Client: Which surface of the target does this minibinder cover? The target is an acyl-CoA thioester hydrolase from an Opitutae bacterium.

Target sequence: MLSASVEVRVRYQETDKMGIVYHANYFTWFETARIELLDLMGCPYSSLEKDGFYLPVLRCRADFLSPAHFDDRLTVRVEIKDLPLVRIEAGYEVLREEEVLVTGETTHAFVSAEGKVVRPPSDFVEKAKRFVGL

Starting binder: GTLPFRFPDGPGVTLELRNDDGVLSLEIDFEPEPAPALTEDEVLARARELFPESKSFDPDRLEEFIFGMADTARAFLERRLR

Structure prediction before any mutation:
């Protein structure tokens, strides 16, 4: 399964005056988890960019089920739902222990330096298959 | 309820606010689709009608949420190629 998780401890900087996480920070945490997954796959984002491949967000979504607070210890999960063909669909969960606070989704495409949508690099697809044991 | 919109002076993104039985959702689409251009004041007025109360969202903070999400969309556009 193309999945990873990261742990986040909520900082004051990430909360409003009432200690509740600003909703925008969840998208930053999704990005952090996504970057971790790419690292674990052996496809760090920096290496993709060095090779002329960019992975912009085409769409992002979050459902805010319950608030997180200052000093919460959260697990941010990411999963790429299928082997990438044309687009990458990622799902996210933010958990405090067993409680899901936020769910999310992002859609990505590989783009060249000229801004054209391209197929995923073959090396990326091969590493994704190896990561899930194919 | 659902409120799709874009900011007139912003980048070509579509935002969609949604309230499904008290669950607040936000979607940002960087591949533009038709959506009405609304000013921040217009978004706030329409959103107050859509989100009178929410378990995960205090209606008194609706303005902070809306404007914070506008900033988030702008930040994402500045980094979307990364």
């Amino acid at each position: 399964m193309l999945s990873a998780s990261v742990e986040v401890r909520v900082r004051y900087q990430e909360t409003d005056k009432m200690g509740i996480v600003y909703h925008a920070n969840y998208f930053t945490w999704f990005e952090t988890a996504r970057i971790e997954l790419l690292d674990l796959m052996g496809c760090p984002y920096s290496s993709l960019e060095k090779d002329g491949f960019y992975l912009p967000v085409l769409r992002c979504r979050a459902d805010f089920l319950s608030p997180a607070h200052f000093d919460d210890r959260l697990t941010v999960r990411v999963e790429i739902k299928d082997l990438p063909l044309v687009r990458i669909e990622a799902g996210y969960e933010v958990l405090r222990e067993e409680e899901v606070l936020v769910t999310g989704e992002t859609t990505h495409a590989f783009v060249s330096a000229e801004g054209k949508v391209v197929r995923p690099p073959s090396d990326f697809v091969e590493k994704a298959k190896r990561f899930v044991g194919l | 309820g659902t409120l799709p919109f874009r900011f007139p002076d912003g980048p070509g993104v579509t935002l969609e606010l949604r309230n499904d039985d008290g669950v607040l959702s936000l979607e940002i689409d960087f591949e533009p689709e038709p959506a009405p251009a609304l000013t921040e004041d217009e978004v706030l007025a329409r959103a107050r009608e859509l989100f009178p109360e929410s378990k995960s969202f205090d209606p008194d903070r609706l303005e902070e949420f809306i404007f914070g999400m506008a900033d988030t969309a702008r930040a994402f556009l500045e980094r979307r190629l990364r």

Consultant: It covers an exposed strand edge and the helix beside it. The binder's third strand pairs with that edge, while its second helix lies against the target's helix. All structures and effects of swaps here are inferred from computed predictions, not measured.

Client: Binder Asp41, in the first helix, has no steady target contact. Is Asp41→Glu worse at binding than the starting design?

Consultant: No, it is predicted to be equivalent. Glutamate keeps the charge and makes no lasting contact either. The starting design remains the running best.

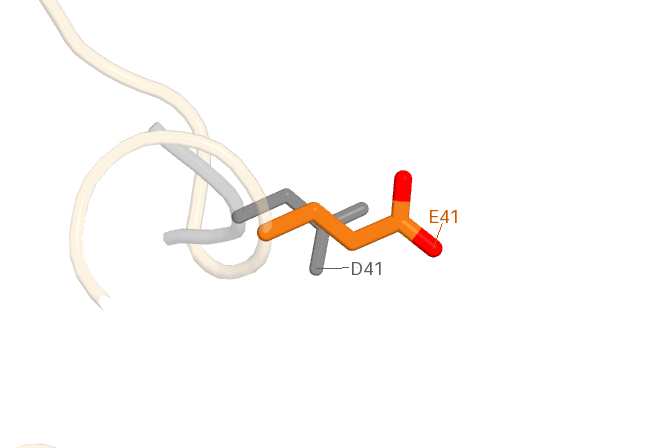
Asp41→Glu, with the old side chain gray and the new one orange; target residues, blue in close-ups, are too distant to appear. These views use one predicted model apiece and draw its polar contacts as dashes; the discussion ignores those that don't recur across predictions.

Client: Binder Arg61, in the second helix, forms a salt bridge with target Asp16 and touches target Met18. Should Arg61→Glu go into affinity maturation?

Consultant: It is optional; predicted binding seems unaffected, and arginine stays. Glutamate puts a like charge near target Asp16, so that pairing apparently matters little.

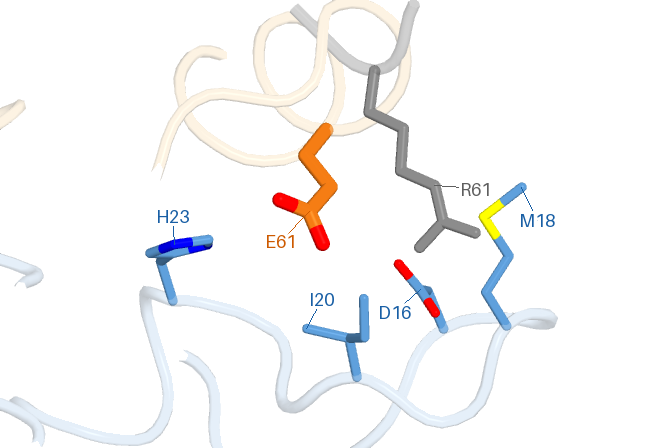
Arg61→Glu with target Asp16, Met18, Ile20 and His23.

Client: Binder Glu27 lies against target Arg59 and Arg61, bridging to the former, while binder Glu64 sits near target Asp16. Is Glu27→Leu + Glu64→Thr a better binder than the running best?

Consultant: No, they are predicted to be on par, and neither swap is kept. Leucine touches only target Arg61; threonine gains packing and a backbone hydrogen bond with target Tyr22. Gains and losses may cancel.

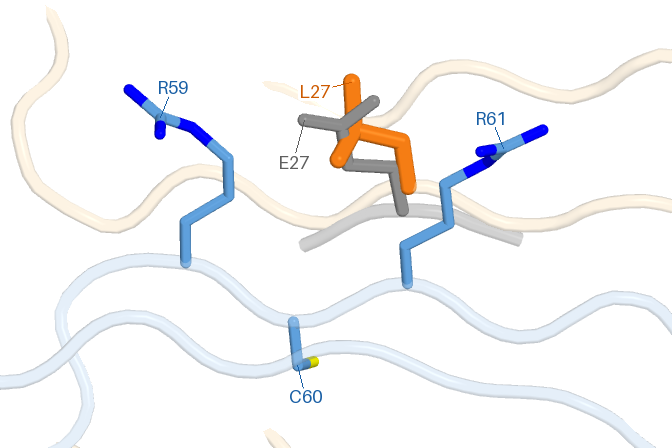
Glu27→Leu with target Arg59, Cys60 and Arg61.

Client: Binder Lys55 sits in a loop without a steady target partner. Does Lys55→Gln bind worse?

Consultant: No, it is predicted to bind better and becomes the running best. Glutamine has no steady partner either. The binder shifts and loses some contacts, including hydrogen bonds to target Asp63 and Phe64, so the contacts do not explain the gain.

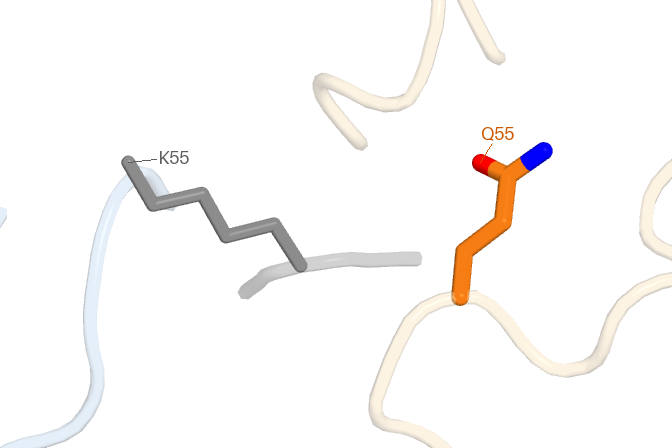
Lys55→Gln, with the old binder laid onto the new pose and no target residue near enough to draw.

Client: On the pairing strand, binder Leu26 touches target Phe27 and Phe64 and shares a backbone hydrogen bond with target Ala62. Should Leu26→Ile go forward?

Consultant: It is optional here; modelled binding is about the same, so leucine stays. Isoleucine keeps the same partners, as suits a similar hydrophobic residue. The pose shifts and adds contacts elsewhere without clear benefit.

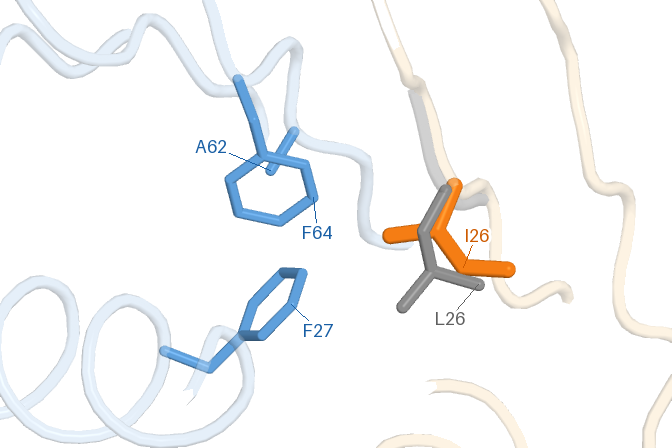
Leu26→Ile with target Phe27, Ala62 and Phe64.

Client: Binder Leu24 makes a backbone hydrogen bond with target Phe64, and binder Thr72, in the second helix, currently has no stable contact. Is Leu24→Pro + Thr72→Ile a better binder?

Consultant: Yes, it is the better binder in the prediction, and both swaps join the running best. Proline keeps the backbone bond, while isoleucine rests against target Ala24 and Phe27. The pose shifts, and the binder's tail reaches target Glu31. Covering that nonpolar patch plausibly helps, but neither swap can be credited separately.

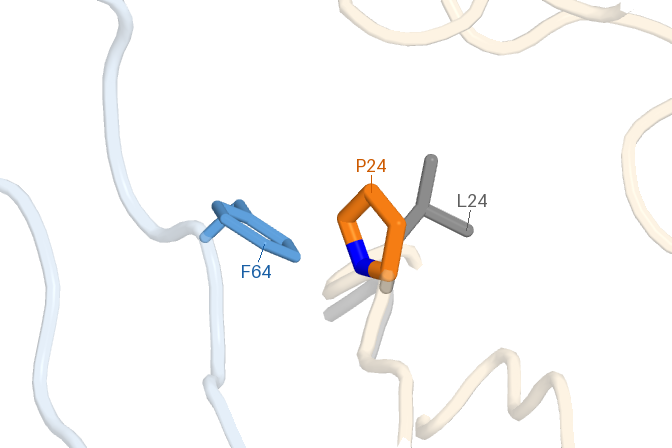
Leu24→Pro with target Phe64.

Client: Binder Phe76, further along that helix, leans on target Val57. Is Phe76→Arg worse at binding?

Consultant: Yes, it is predicted to be worse and is dropped. Arginine forms a salt bridge with target Glu31 but approaches the like charge of target Arg34, and the binder's tail lets go of target Glu31. The bridge probably cannot replace the lost hydrophobic packing.

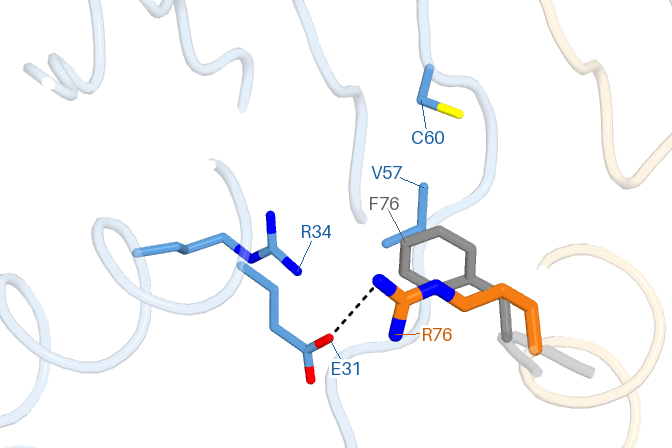
Phe76→Arg with target Glu31, Arg34, Val57 and Cys60.

Client: Binder Arg79, in the tail loop, rests on target Tyr54. Should Arg79→Gly go into the maturation round?

Consultant: Yes, it seems to boost predicted binding and is carried forward. Glycine makes no steady contact, but binder Phe76 now reaches target Cys60, and binder Leu81 reaches target Phe27. A more flexible backbone may let these hydrophobic neighbours settle.

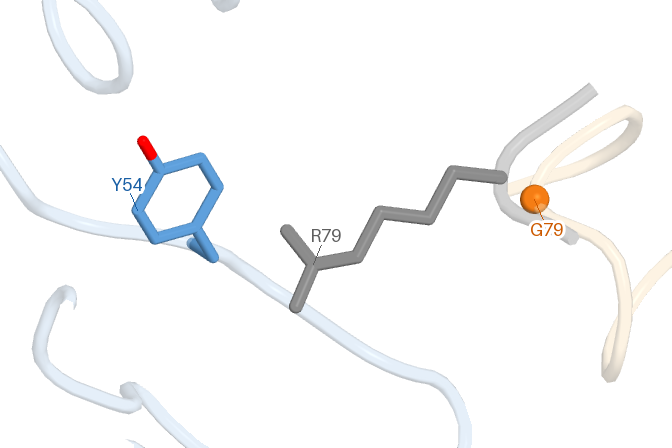
Arg79→Gly with target Tyr54.

Client: Binder Leu26 now touches target Phe27 and retains its backbone bond to target Ala62. Does Leu26→Ile beat this running best?

Consultant: Yes, it is expected to bind better, and it is kept. Isoleucine holds those contacts and adds target Phe64, while binder Met69 gains target His23, Ala24 and Phe27. The hydrophobic cluster seems to fit more closely. Since this swap is neutral in the earlier setting, its value apparently depends on the surrounding residues.

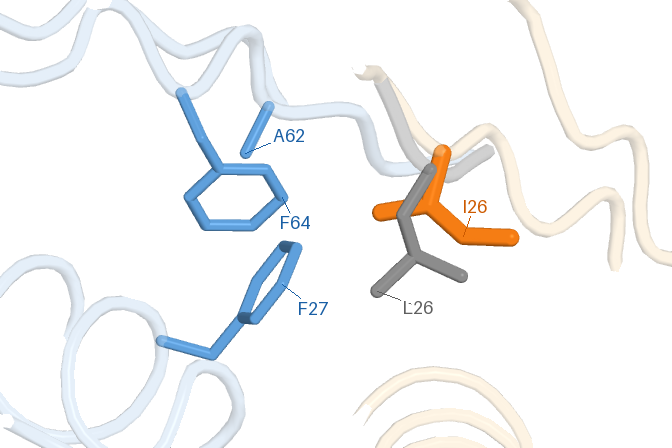
Leu26→Ile among target Phe27, Ala62 and Phe64.

Client: In this running best, binder Phe76 lies against target Val57. Is Phe76→Arg worse here?

Consultant: Yes, predicted binding is far worse, so phenylalanine stays. This time arginine finds no steady partner, suggesting that a nonpolar contact is given up for nothing in return.

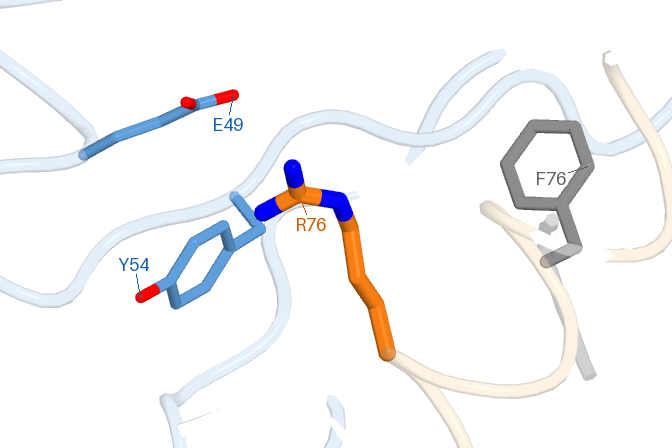
Phe76→Arg with target Glu49 and Tyr54, the old binder laid onto the new pose.

Client: Binder Glu31, in a loop, touches target Leu58 and pairs with target Arg87. Binder Gly68, in the second helix, just grazes target Ala24. Should Glu31→Gln + Gly68→Ala go forward?

Consultant: No, the pair seems to undermine predicted binding severely. Glutamine keeps target Leu58 but loses the salt bridge, and alanine presses against target Tyr22. Either the lost charge or the added bulk could be responsible.

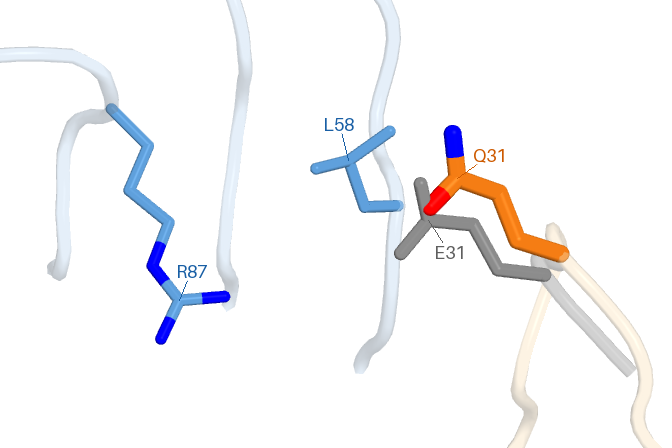
Glu31→Gln with target Leu58 and Arg87.

Client: Binder Asp41 has no lasting contact, and binder Gly68 skims target Ala24. Is Asp41→Glu + Gly68→Ala a better binder?

Consultant: No, it is predicted to be much poorer and is set aside. Glutamate still has no partner. Alanine contacts target Tyr22 and His23, with a backbone hydrogen bond to the former, while binder Phe57 and Met69 lose target His23. The added methyl group may disturb that packing, though this variant does not isolate it.

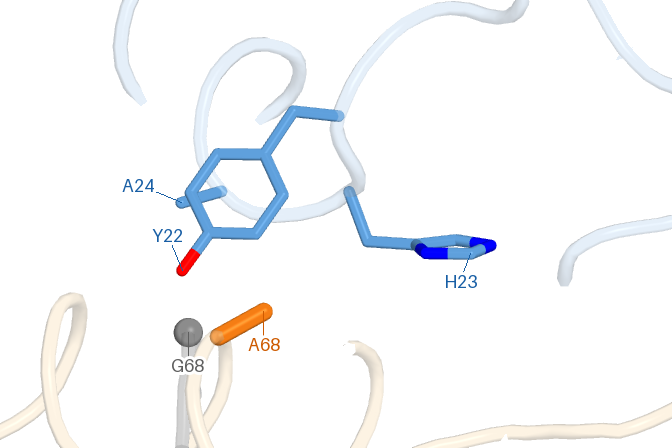
Gly68→Ala with target Tyr22, His23 and Ala24.

Client: Binder Asp60, early in the second helix, has no regular target contact. Is Asp60→Glu worse at binding?

Consultant: No, it is computed to be equivalent, and aspartate stays. Glutamate gains no partner. Binder Arg61 loses target Asp16 and Ile20, again suggesting that its salt bridge is dispensable.

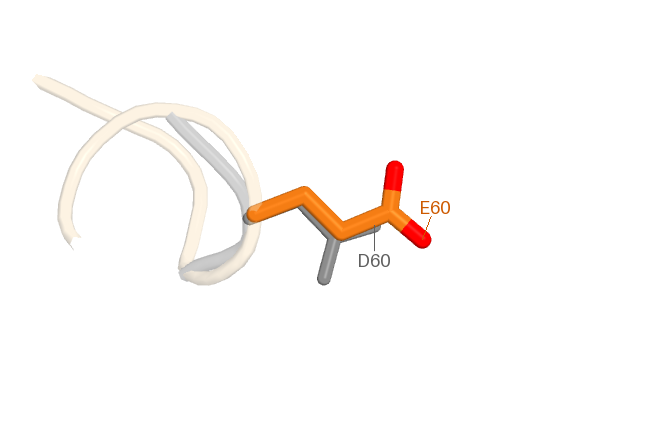
Asp60→Glu, with no target residue close enough to draw.

Client: Binder Glu64 now lies against target Tyr22 and hydrogen-bonds to the backbone and side chain of target His23; binder Gly68 brushes target Ala24. Should Glu64→Arg + Gly68→Ala go into maturation?

Consultant: No, modelled binding falls sharply. Arginine only grazes target Asp16 and Tyr22, losing glutamate's hydrogen bonds. Alanine again meets target Tyr22 and His23, and binder Phe57 loses that histidine. Lost bonds and crowding may both contribute.

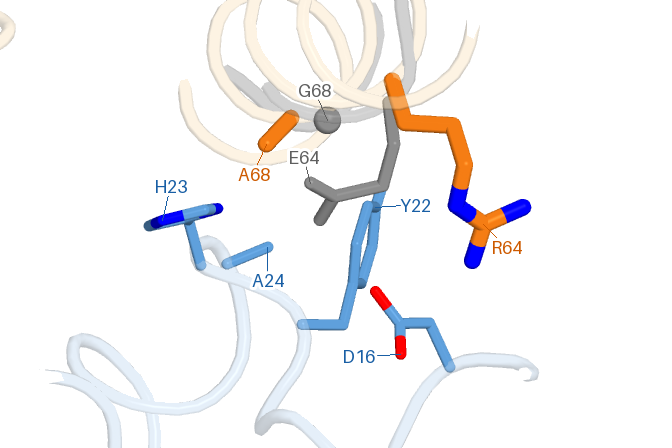
Glu64→Arg + Gly68→Ala with target Asp16, Tyr22, His23 and Ala24.

Client: With binder Gly68 lightly touching target Ala24 and binder Phe76 on target Val57, is Gly68→Ala + Phe76→Arg better than the running best?

Consultant: No, it is a far poorer binder in the prediction and is discarded. Neither new residue holds a contact. The pose shifts, and binder Phe57 and Met69 come away from target His23, suggesting that the helix no longer seats as well.

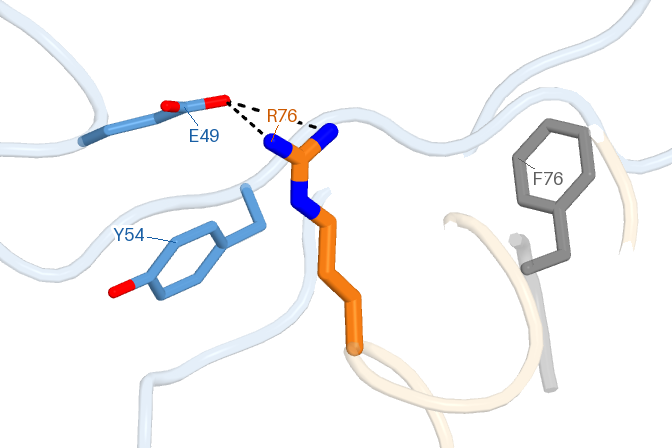
Phe76→Arg with target Glu49 and Tyr54, the old binder overlaid on the new pose.

Client: Take binder Gly68 alone, with its faint contact to target Ala24. Is Gly68→Ala worse at binding?

Consultant: Yes, it is predicted to be worse, though by less than the paired swaps, and glycine stays. Alanine still only brushes target Ala24, and binder Arg82 gains target Tyr45, so the contacts offer no clear explanation. Alanine usually suits a helix, but this one may need glycine to approach the target closely.

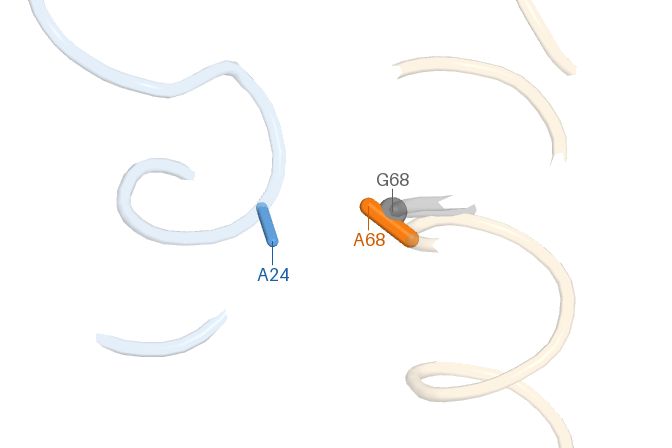
Gly68→Ala with target Ala24.

Client: Binder Glu27, on the pairing strand, now forms salt bridges with target Arg59 and Arg61. Should Glu27→Lys go forward?

Consultant: It is optional; predicted binding seems unaffected, and glutamate stays. Lysine touches target Arg61, but both bridges disappear, as does the one between binder Glu31 and target Arg87. These pairs may add little because water competes for charged groups.

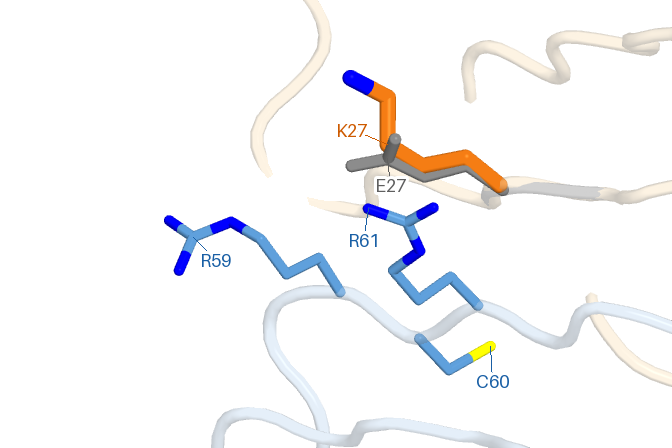
Glu27→Lys with target Arg59, Cys60 and Arg61.

Client: Which design is best overall?

Consultant: The one carrying Leu24→Pro + Leu26→Ile + Lys55→Gln + Thr72→Ile + Arg79→Gly. It is predicted to bind far better than the start, and its interface is modelled with confidence.

Final binder: GTLPFRFPDGPGVTLELRNDDGVPSIEIDFEPEPAPALTEDEVLARARELFPESQSFDPDRLEEFIFGMADIARAFLEGRLR

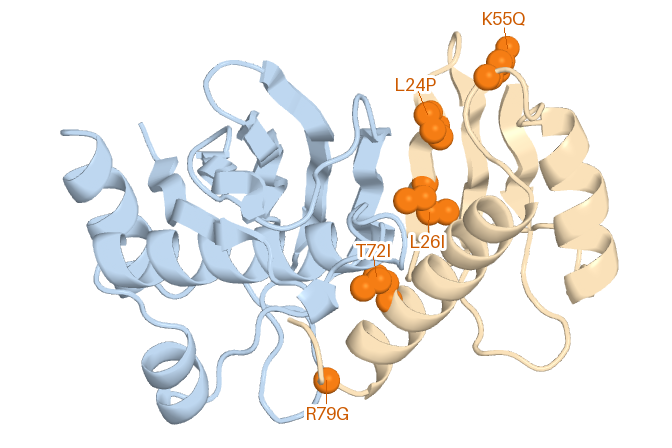
The whole final complex, with the target pale blue, the binder pale orange and side chains that differ from the start as orange spheres.

Client: What does this target want from a binder?

Consultant: The predictions favor backbone pairing flanked by hydrophobic packing. Binder Pro24, Ile26, Ile28 and Phe30 hydrogen-bond to the backbones of target Phe64, Ala62, Cys60 and Leu58, respectively. Nonpolar binder Ile26, Phe65, Met69 and Ile72 cover target His23, Ala24, Phe27 and Phe64, while binder Phe76 covers target Val57. Binder Glu64 adds hydrogen bonds to target His23, though no variant isolates their worth.

They also favor glycine at binder positions 68 and 79 and, for unclear reasons, glutamine at 55. Salt bridges from binder positions 27 and 61 appear negotiable, since each tolerates a reversed charge. The changes to avoid, by these predictions, lie on the binder's helix face: arginine in place of the aromatic ring at 76, and even one added methyl group at 68.